# Side-chain swaps in a minibinder against a helix-turn-helix protein

The target was a helix-turn-helix domain-containing protein from Betaproteobacteria, possibly one domain of a longer chain. Its site spanned helices and loops bearing aromatic, aliphatic and charged side chains.

Target sequence: MQALPSDARDVLLQLGQRLRAHRQLHQWTLDEMAERLLCSPATCRALESGKPGTSVGVLAHALWLLGQLDSFASLAPLTSDFAAALTTGRRVRRRAASSQPGVISEHERDF

Starting 80-residue minibinder: GRTYTIEIAVKENEGTGDKKLLAQIEFEGSSPLDQFHVLIRFDKNNNPISIKDLQAPKDLSESEKEIIKKEVIEIFRAQQ

Folding the sequences together gives this model.
Amino acid sequence: MQALPSDARDVLLQLGQRLRAHRQLHQWTLDEMAERLLCSPATCRALESGKPGTSVGVLAHALWLLGQLDSFASLAPLTSDFAAALTTGRRVRRRAASSQPGVISEHERDF
Amino acid sequence: GRTYTIEIAVKENEGTGDKKLLAQIEFEGSSPLDQFHVLIRFDKNNNPISIKDLQAPKDLSESEKEIIKKEVIEIFRAQQ
């Protein structure tokens, strides 16, 4: 059993409901959504039900698919003072090679 | 003509080494609901073994789809 404060559980429930609404706007069935998420329909249903055991990776993938990833990227923002402290330290760049979950690659082609 | 962006997500089956790729293609000036989505399966050696169009804009021709699918495969292989 996943132990979770009730406020956090309510947030996950509401998020799941919004994800379901986005799927419905796209007119996708659960199977069609799961196909795009590269997961099972049961996993997709758990995500939309706000189940706390759903992986963060599945959530991130769903948000990417729905064009909502920017809102996730904005979680836990750094203050300007905190960001300045990080900048004066050693800069660390991490590159995920073959395991990159979502790589943005822009190709512009006139037809 | 129009411009588009290609974004991919890849999942590997650890047991077989097969991979599934979802490509999401968004066309500039078009509704975000009117994208081209393609599911491609690769074997453990990164050879495509199936390609499935999940959705496409009505005005996207089969030749345009084939061009884009080839680009998707090239992007995937370049990342391997």
């Amino acid at each position: 059993m996943q132990a979770l404060p009730s406020d956090a559980r309510d947030v996950l429930l509401q998020l799941g409901q919004r994800l379901r609404a986005h799927r419905q706007l796209h007119q996708w069935t659960l199977d069609e959504m799961a196909e795009r998420l590269l997961c099972s329909p049961a996993t997709c249903r758990a995500l939309e039900s706000g189940k706390p055991g759903t992986s963060v990776g599945v959530l991130a993938h769903a948000l990417w698919l729905l064009g909502q990833l920017d809102s996730f990227a904005s979680l836990a923002p750094l203050t300007s003072d905190f960001a300045a402290a990080l900048t004066t330290g050693r800069r660390v760049r991490r590159r995920a090679a073959s395991s990159q979950p979502g790589v943005i690659s822009e190709h512009e082609r006139d037809f | 003509g129009r411009t588009y962006t290609i974004e991919i997500a890849v999942k590997e089956n650890e047991g077989t080494g097969d991979k599934k790729l979802l490509a999401q293609i968004e066309f500039e000036g078009s509704s975000p609901l009117d994208q081209f989505h393609v599911l491609i399966r690769f074997d453990k050696n990164n050879n495509p073994i199936s390609i499935k169009d999940l959705q496409a804009p009505k005005d996207l021709s089969e030749s345009e789809k084939e061009i884009i699918k080839k680009e998707v495969i090239e992007i995937f292989r370049a990342q391997q």

Initially, binder strands 1 and 2 lay against target L38, H61 and W64, strands 3 and 4 met target W28, E35 and R36, and a binder loop covered target L25 and H26. All structures and binding outcomes here were computed, not measured. Each mutant was made from and compared with the best design so far, called the reference.

## 1. I8->Y + L33->F

Predicted binding to the target, given I8->Y + L33->F, rose. On binder strand 1, I8 had only grazed target W64, whereas Y8 packed against target V103. In the binder loop, F33 kept the leucine's contacts with target L25 and H26, perhaps covering them more fully. The pose shifted, and neither swap could be credited alone. Both were carried forward in the new reference.

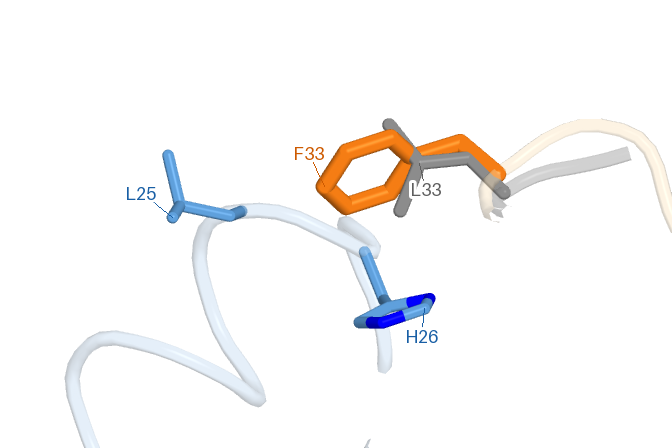
L33->F beside target L25 and H26, with the old side chain gray, the new one orange and target residues blue. These views use one predicted model apiece and draw its polar contacts as dashes; only those that persist from model to model count as bonds in the text.

## 2. K52->Y + I68->V

For the K52->Y + I68->V mutant, predicted affinity fell far below that of the reference. Binder K52 on strand 4 had formed a salt bridge with target E35, which the uncharged tyrosine merely brushed. The helix swap removed only a faint contact with target F111. The lost charge pair seemed the likelier cause, although the pose also moved, bringing binder Q24 against target L65.

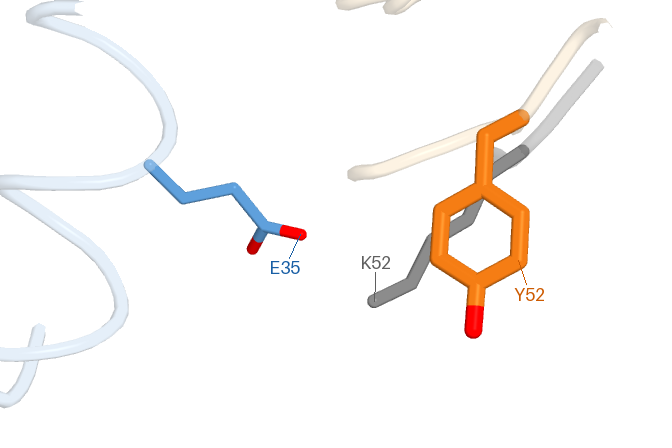
K52->Y beside target E35.

## 3. E7->L + L54->Y

When E7->L + L54->Y was introduced, modelled binding was greatly weakened. Binder E7 on strand 1 had packed against and hydrogen-bonded to target W64. Binder L54 on strand 4 had rested on target E35 and R36, its backbone hydrogen-bonding to the latter. The mutant could not be placed reliably, so crowding by the larger tyrosine remained only one possibility.

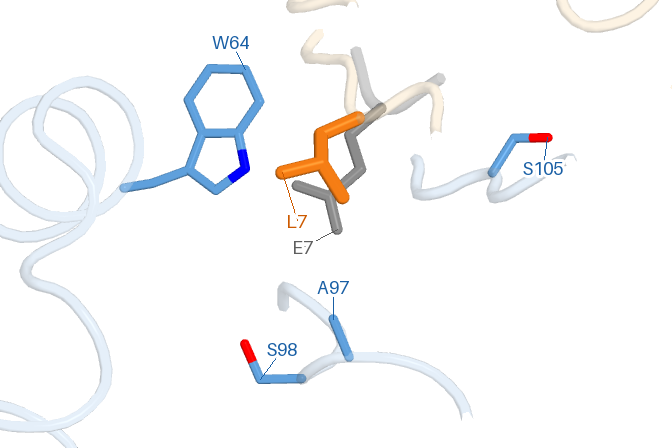
E7->L laid onto the reference pose, near target W64, A97, S98 and S105.

## 4. L54->F + I75->A

The L54->F + I75->A mutant was predicted to bind more weakly than the reference. Binder F54 still lay on target E35 and R36 but lacked the backbone hydrogen bond, suggesting that a ring fitted less well than leucine. However, the helix swap also removed packing against target H107. Elsewhere, binder A9 left target W64, while binder Y8 reached target G102.

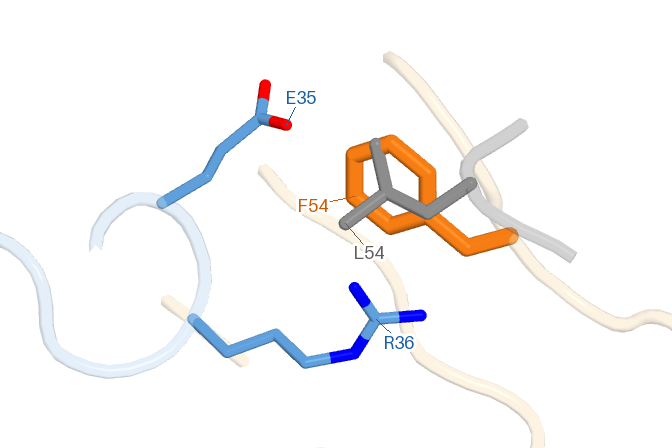
L54->F beside target E35 and R36.

## 5. I67->W + E71->P

With I67->W + E71->P, the modelled complex seemed just as tightly bound. In the binder helix, I67 had packed against target R109 and E71 had formed a salt bridge with it. Both contacts vanished in a shifted pose, as did that of binder Y4 with target F111. These contacts with the target's tail apparently contributed little. The reference was retained.

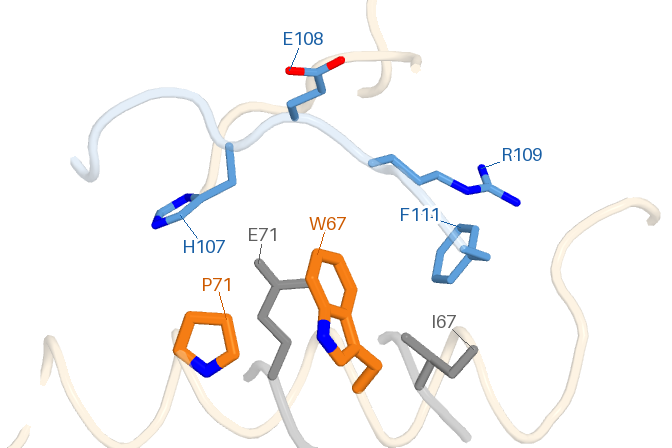
I67->W + E71->P near target H107, E108, R109 and F111.

## 6. E7->R + I68->Q

When E7->R + I68->Q entered the reference, predicted binding held steady. Binder R7 lost the hydrogen bond to target W64 but kept the packing, suggesting that a negative charge was dispensable here. Binder Q68, like the isoleucine, only skimmed target F111. New contacts from binder K20 to target L38 and binder Q24 to target L65 may have offset any cost. Neither swap was kept.

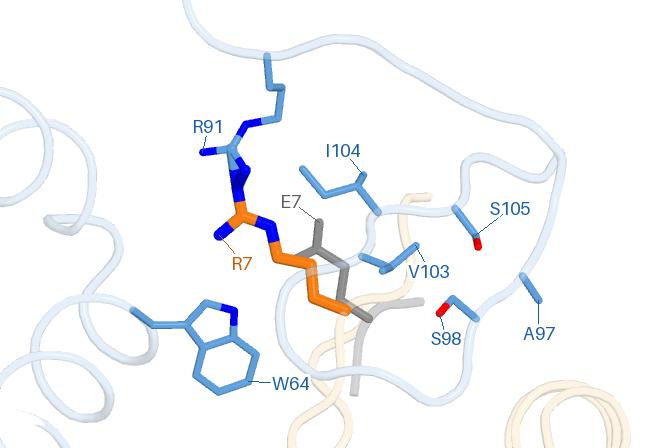
E7->R among target residues including W64, R91 and I104.

## 7. A9->Q + V10->I

Computed binding, given A9->Q + V10->I, dropped sharply. On binder strand 1, A9 had sat against target W64, and V10 had lightly touched target L38. No dependable pose emerged for the mutant. Larger side chains may have kept the strand from approaching closely, but no contacts were available to confirm this.

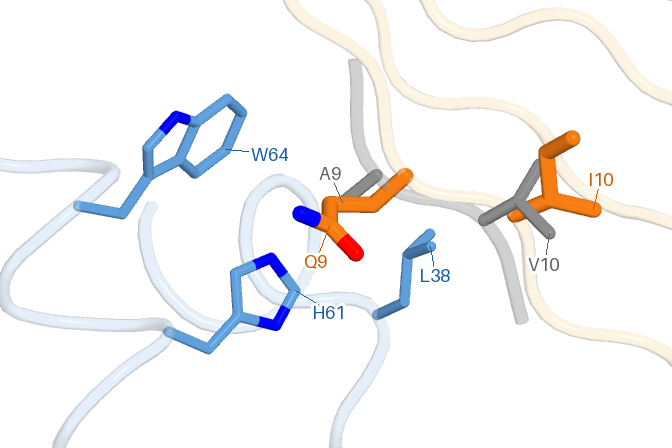
A9->Q + V10->I near target L38, H61 and W64.

## 8. P32->I + Q35->A

For the P32->I + Q35->A mutant, predicted affinity rose relative to the reference. In the binder loop, P32 had scarcely reached target H26, whereas I32 packed against target L66 and G67. Binder position 35 made no lasting contact before or after. As the pose shifted, binder Q24 gained a hydrogen bond to the backbone of target W64, and binder A9 lost its packing on that residue.

Added hydrophobic contact and release from proline's rigidity were plausible reasons, though neither swap was tested alone. This mutant became the reference.

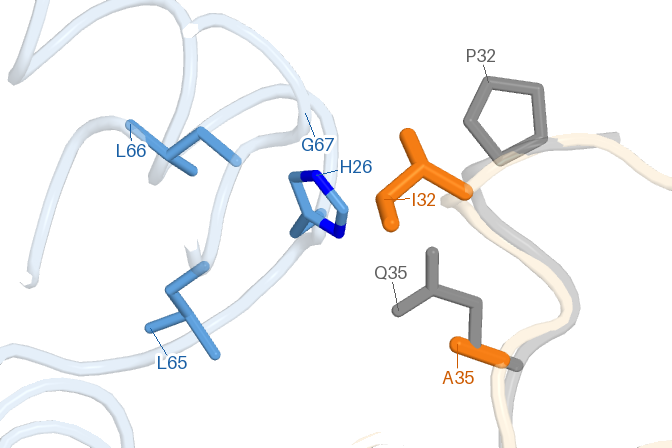
P32->I + Q35->A near target H26, L65, L66 and G67, with the old binder laid onto the new pose.

## 9. H37->E + L54->Y

When H37->E + L54->Y was introduced, predicted binding was severely weakened. Binder H37 on strand 3 had packed against target W28, and both it and the backbone of binder L54 had hydrogen-bonded to target R36. Glutamate might have paired with that arginine, yet no trustworthy pose resulted. The tyrosine shared with mutant 3 again cast suspicion on an aromatic residue at binder position 54.

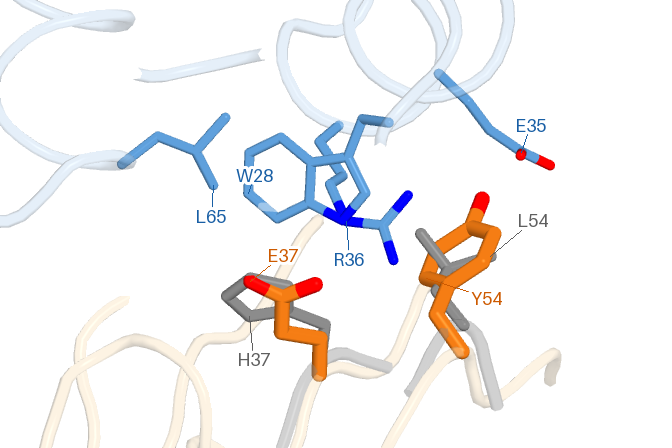
H37->E + L54->Y laid onto the reference pose, near target W28, E35, R36 and L65.

## 10. F33->L + I75->L

For F33->L + I75->L, computed binding was weaker than that of the reference. The restored binder L33 still met target L25 and H26 in a shifted pose, and binder position 75 had no stable target contact in either design. Leucine may have covered the patch less well than the broad phenyl ring, although an effect within the binder helix could not be excluded.

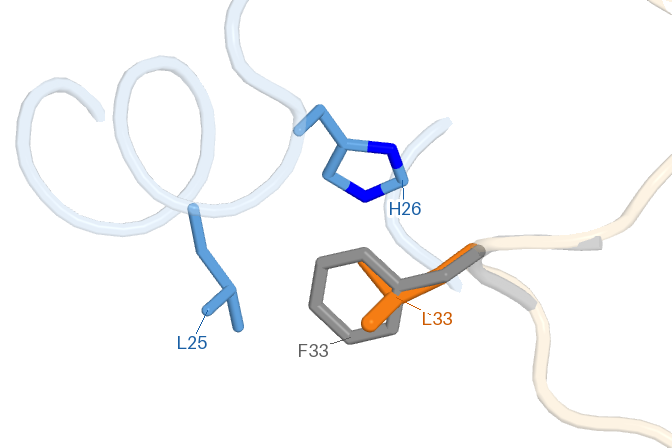
F33->L beside target L25 and H26, with the old binder laid onto the new pose.

## 11. Y8->S + F33->L

With Y8->S + F33->L, the predicted complex seemed more loosely bound. Binder Y8 by now only grazed target W64, as did S8. Binder L33 stayed on target L25 and H26, but the pose moved and binder I32 lost target G67. A second decline with this leucine suggested that the ring helped seat the loop.

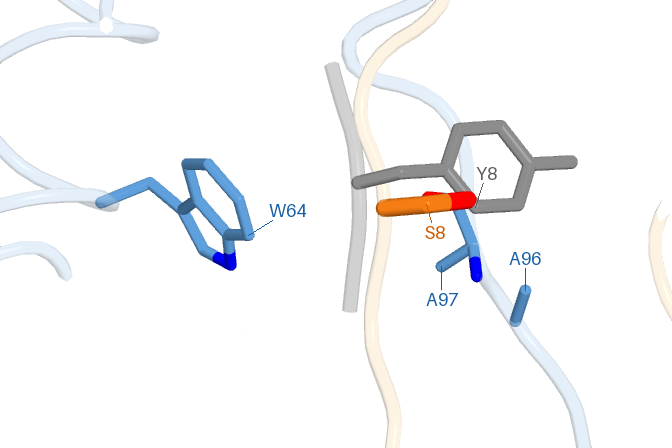
Y8->S near target W64, A96 and A97.

## 12. R2->L + I32->V

When R2->L + I32->V was introduced, modelled binding held steady. The shorter binder V32 kept target L66 but lost G67. Binder L2 preserved the arginine's packing on target F111 and added a backbone hydrogen bond with target R109. In the shifted pose, binder G1 and Y4 also hydrogen-bonded to target D110 and H107, respectively. These changes may have cancelled or all been minor, and the reference stood.

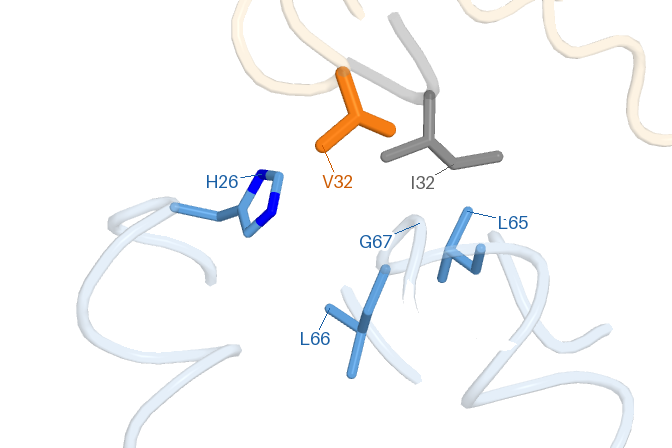
I32->V near target H26, L65, L66 and G67.

## 13. F33->L + H37->Q

Predicted binding, given F33->L + H37->Q, dropped. Binder Q37 reproduced the histidine's packing on target W28 and hydrogen bond to target R36. Binder L33 kept target L25 and H26, but again the pose shifted and binder I32 left target G67. The recurring leucine was the likelier liability, and new backbone hydrogen bonds from the binder's N-terminus to the target's tail did not compensate.

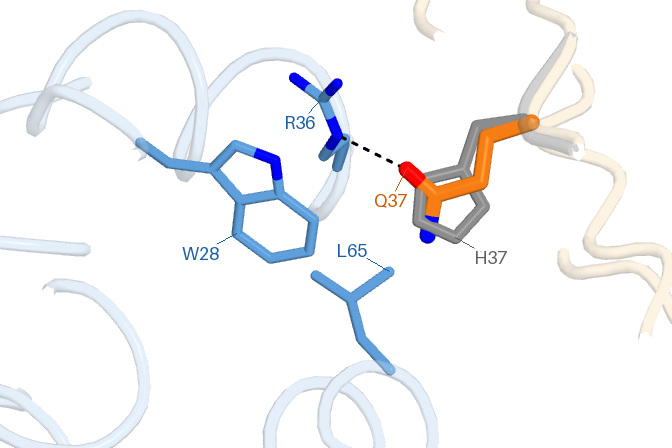
H37->Q near target W28, R36 and L65, with the old binder laid onto the new pose.

## 14. A9->F + V10->F

For the A9->F + V10->F mutant, expected affinity fell. Binder A9 had rested on target H61, and F9 reached target L38 as well. Binder position 10 traded a glancing contact with target L38 for packing on target Q100. The pose changed, and binder L22 lost target L38 while the binder's N-terminus gained hydrogen bonds to the target's tail. The rings may have displaced better-fitting contacts.

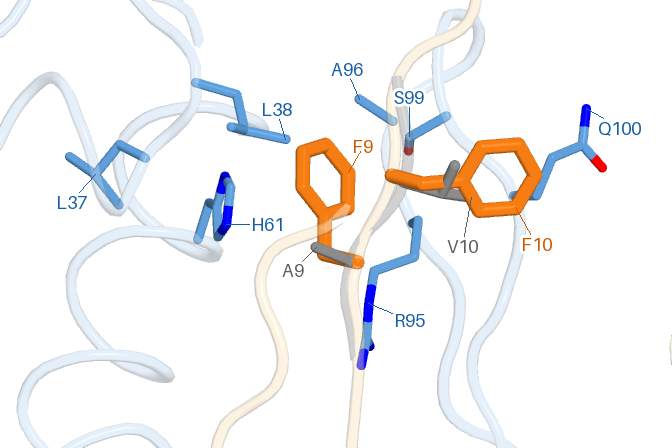
A9->F + V10->F near target L38, H61 and Q100, with the old binder laid onto the new pose.

## 15. G1->S + F33->N

When G1->S + F33->N was introduced, computed binding was weakened. Unlike the glycine, binder S1 packed against and hydrogen-bonded to target D110. In the altered pose, binder N33 kept target H26 and added a hydrogen bond to it, but lost target L25. A small polar side chain seemed a poor substitute for hydrophobic cover of that leucine.

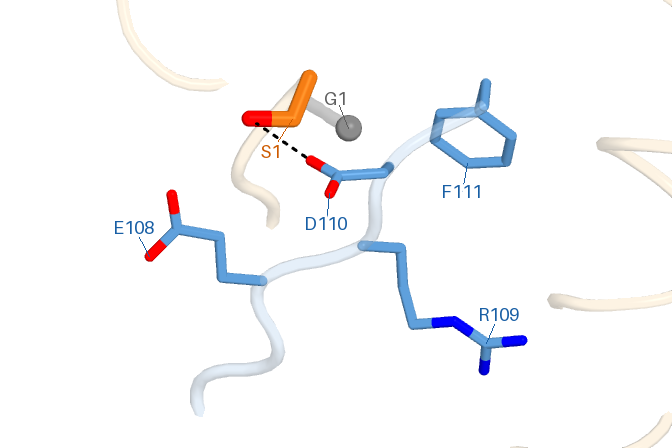
G1->S near target E108, R109, D110 and F111, with the old binder laid onto the new pose.

## 16. T3->H + K52->Y

The T3->H + K52->Y mutant was predicted to bind far more weakly than the reference. Neither residue at binder loop position 3 held a target contact, while binder Y52 gave up the salt bridge to target E35 and formed nothing steady instead. Together with mutant 2, this pointed strongly to the charge pair, although tyrosine's bulk could also have contributed.

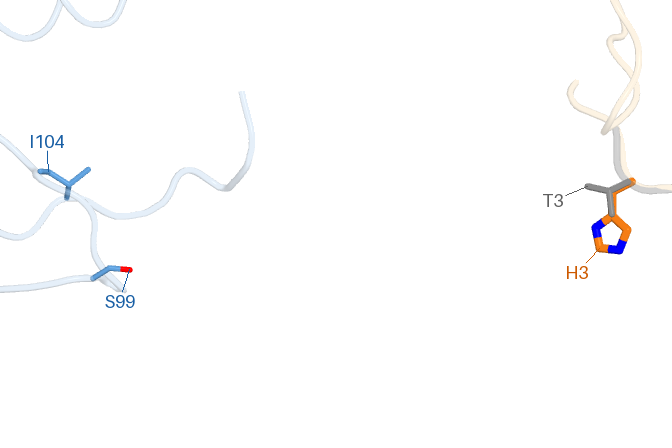
T3->H near target S99 and I104.

## 17. T3->Y + A9->L

With T3->Y + A9->L, the modelled complex seemed more loosely bound. Binder Y3 gained packing on target E108, and binder L9 touched target L38 and W64 in addition to the alanine's partner, H61. These added contacts did not explain the decline, though the shifted pose was consistent with limited room at binder position 9.

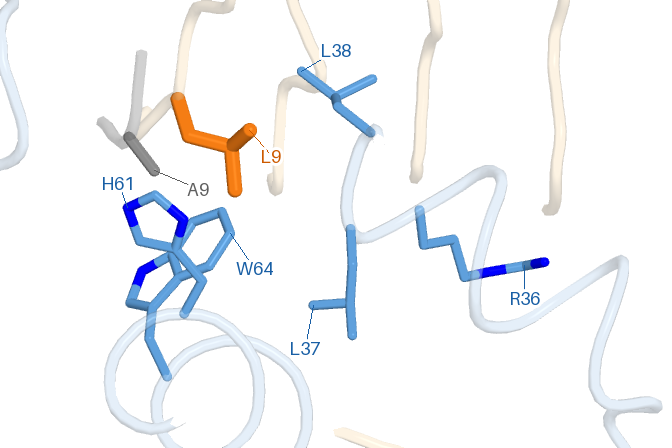
A9->L near target R36, L37, L38, H61 and W64.

## The final design and the target's preferences

Mutant 8 was the best design overall. It carried I8->Y + P32->I + L33->F + Q35->A, had a confidently modelled interface, and was predicted to bind far better than the starting design.

Final sequence: GRTYTIEYAVKENEGTGDKKLLAQIEFEGSSIFDAFHVLIRFDKNNNPISIKDLQAPKDLSESEKEIIKKEVIEIFRAQQ

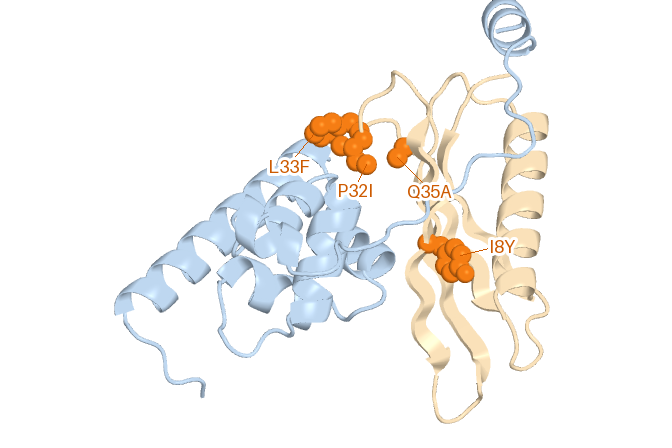
The final complex, with the target pale blue, the binder pale orange and side chains that differ from the start as orange spheres.

The predictions favored a hydrophobic binder loop, with phenylalanine at position 33 over target L25 and H26, and isoleucine or valine at 32 against target L66. On binder strand 4, they favored K52 paired with target E35 and L54 against target E35 and R36. Binder H37 and Q55 supplied hydrogen bonds around target W28 and R36. Across target L38, H61 and W64, the preferred binder kept a small A9 and a long glutamate or arginine at position 7, supported by K11, L22 and Q24, which, like Q55, were never varied.

Because swaps came in pairs, each preference remained an inference. Extra contacts with the target's tail brought no evident predicted gain. The binder changes to avoid appeared to be larger residues at position 9, leucine or asparagine at 33, tyrosine at 52 and aromatic rings at 54.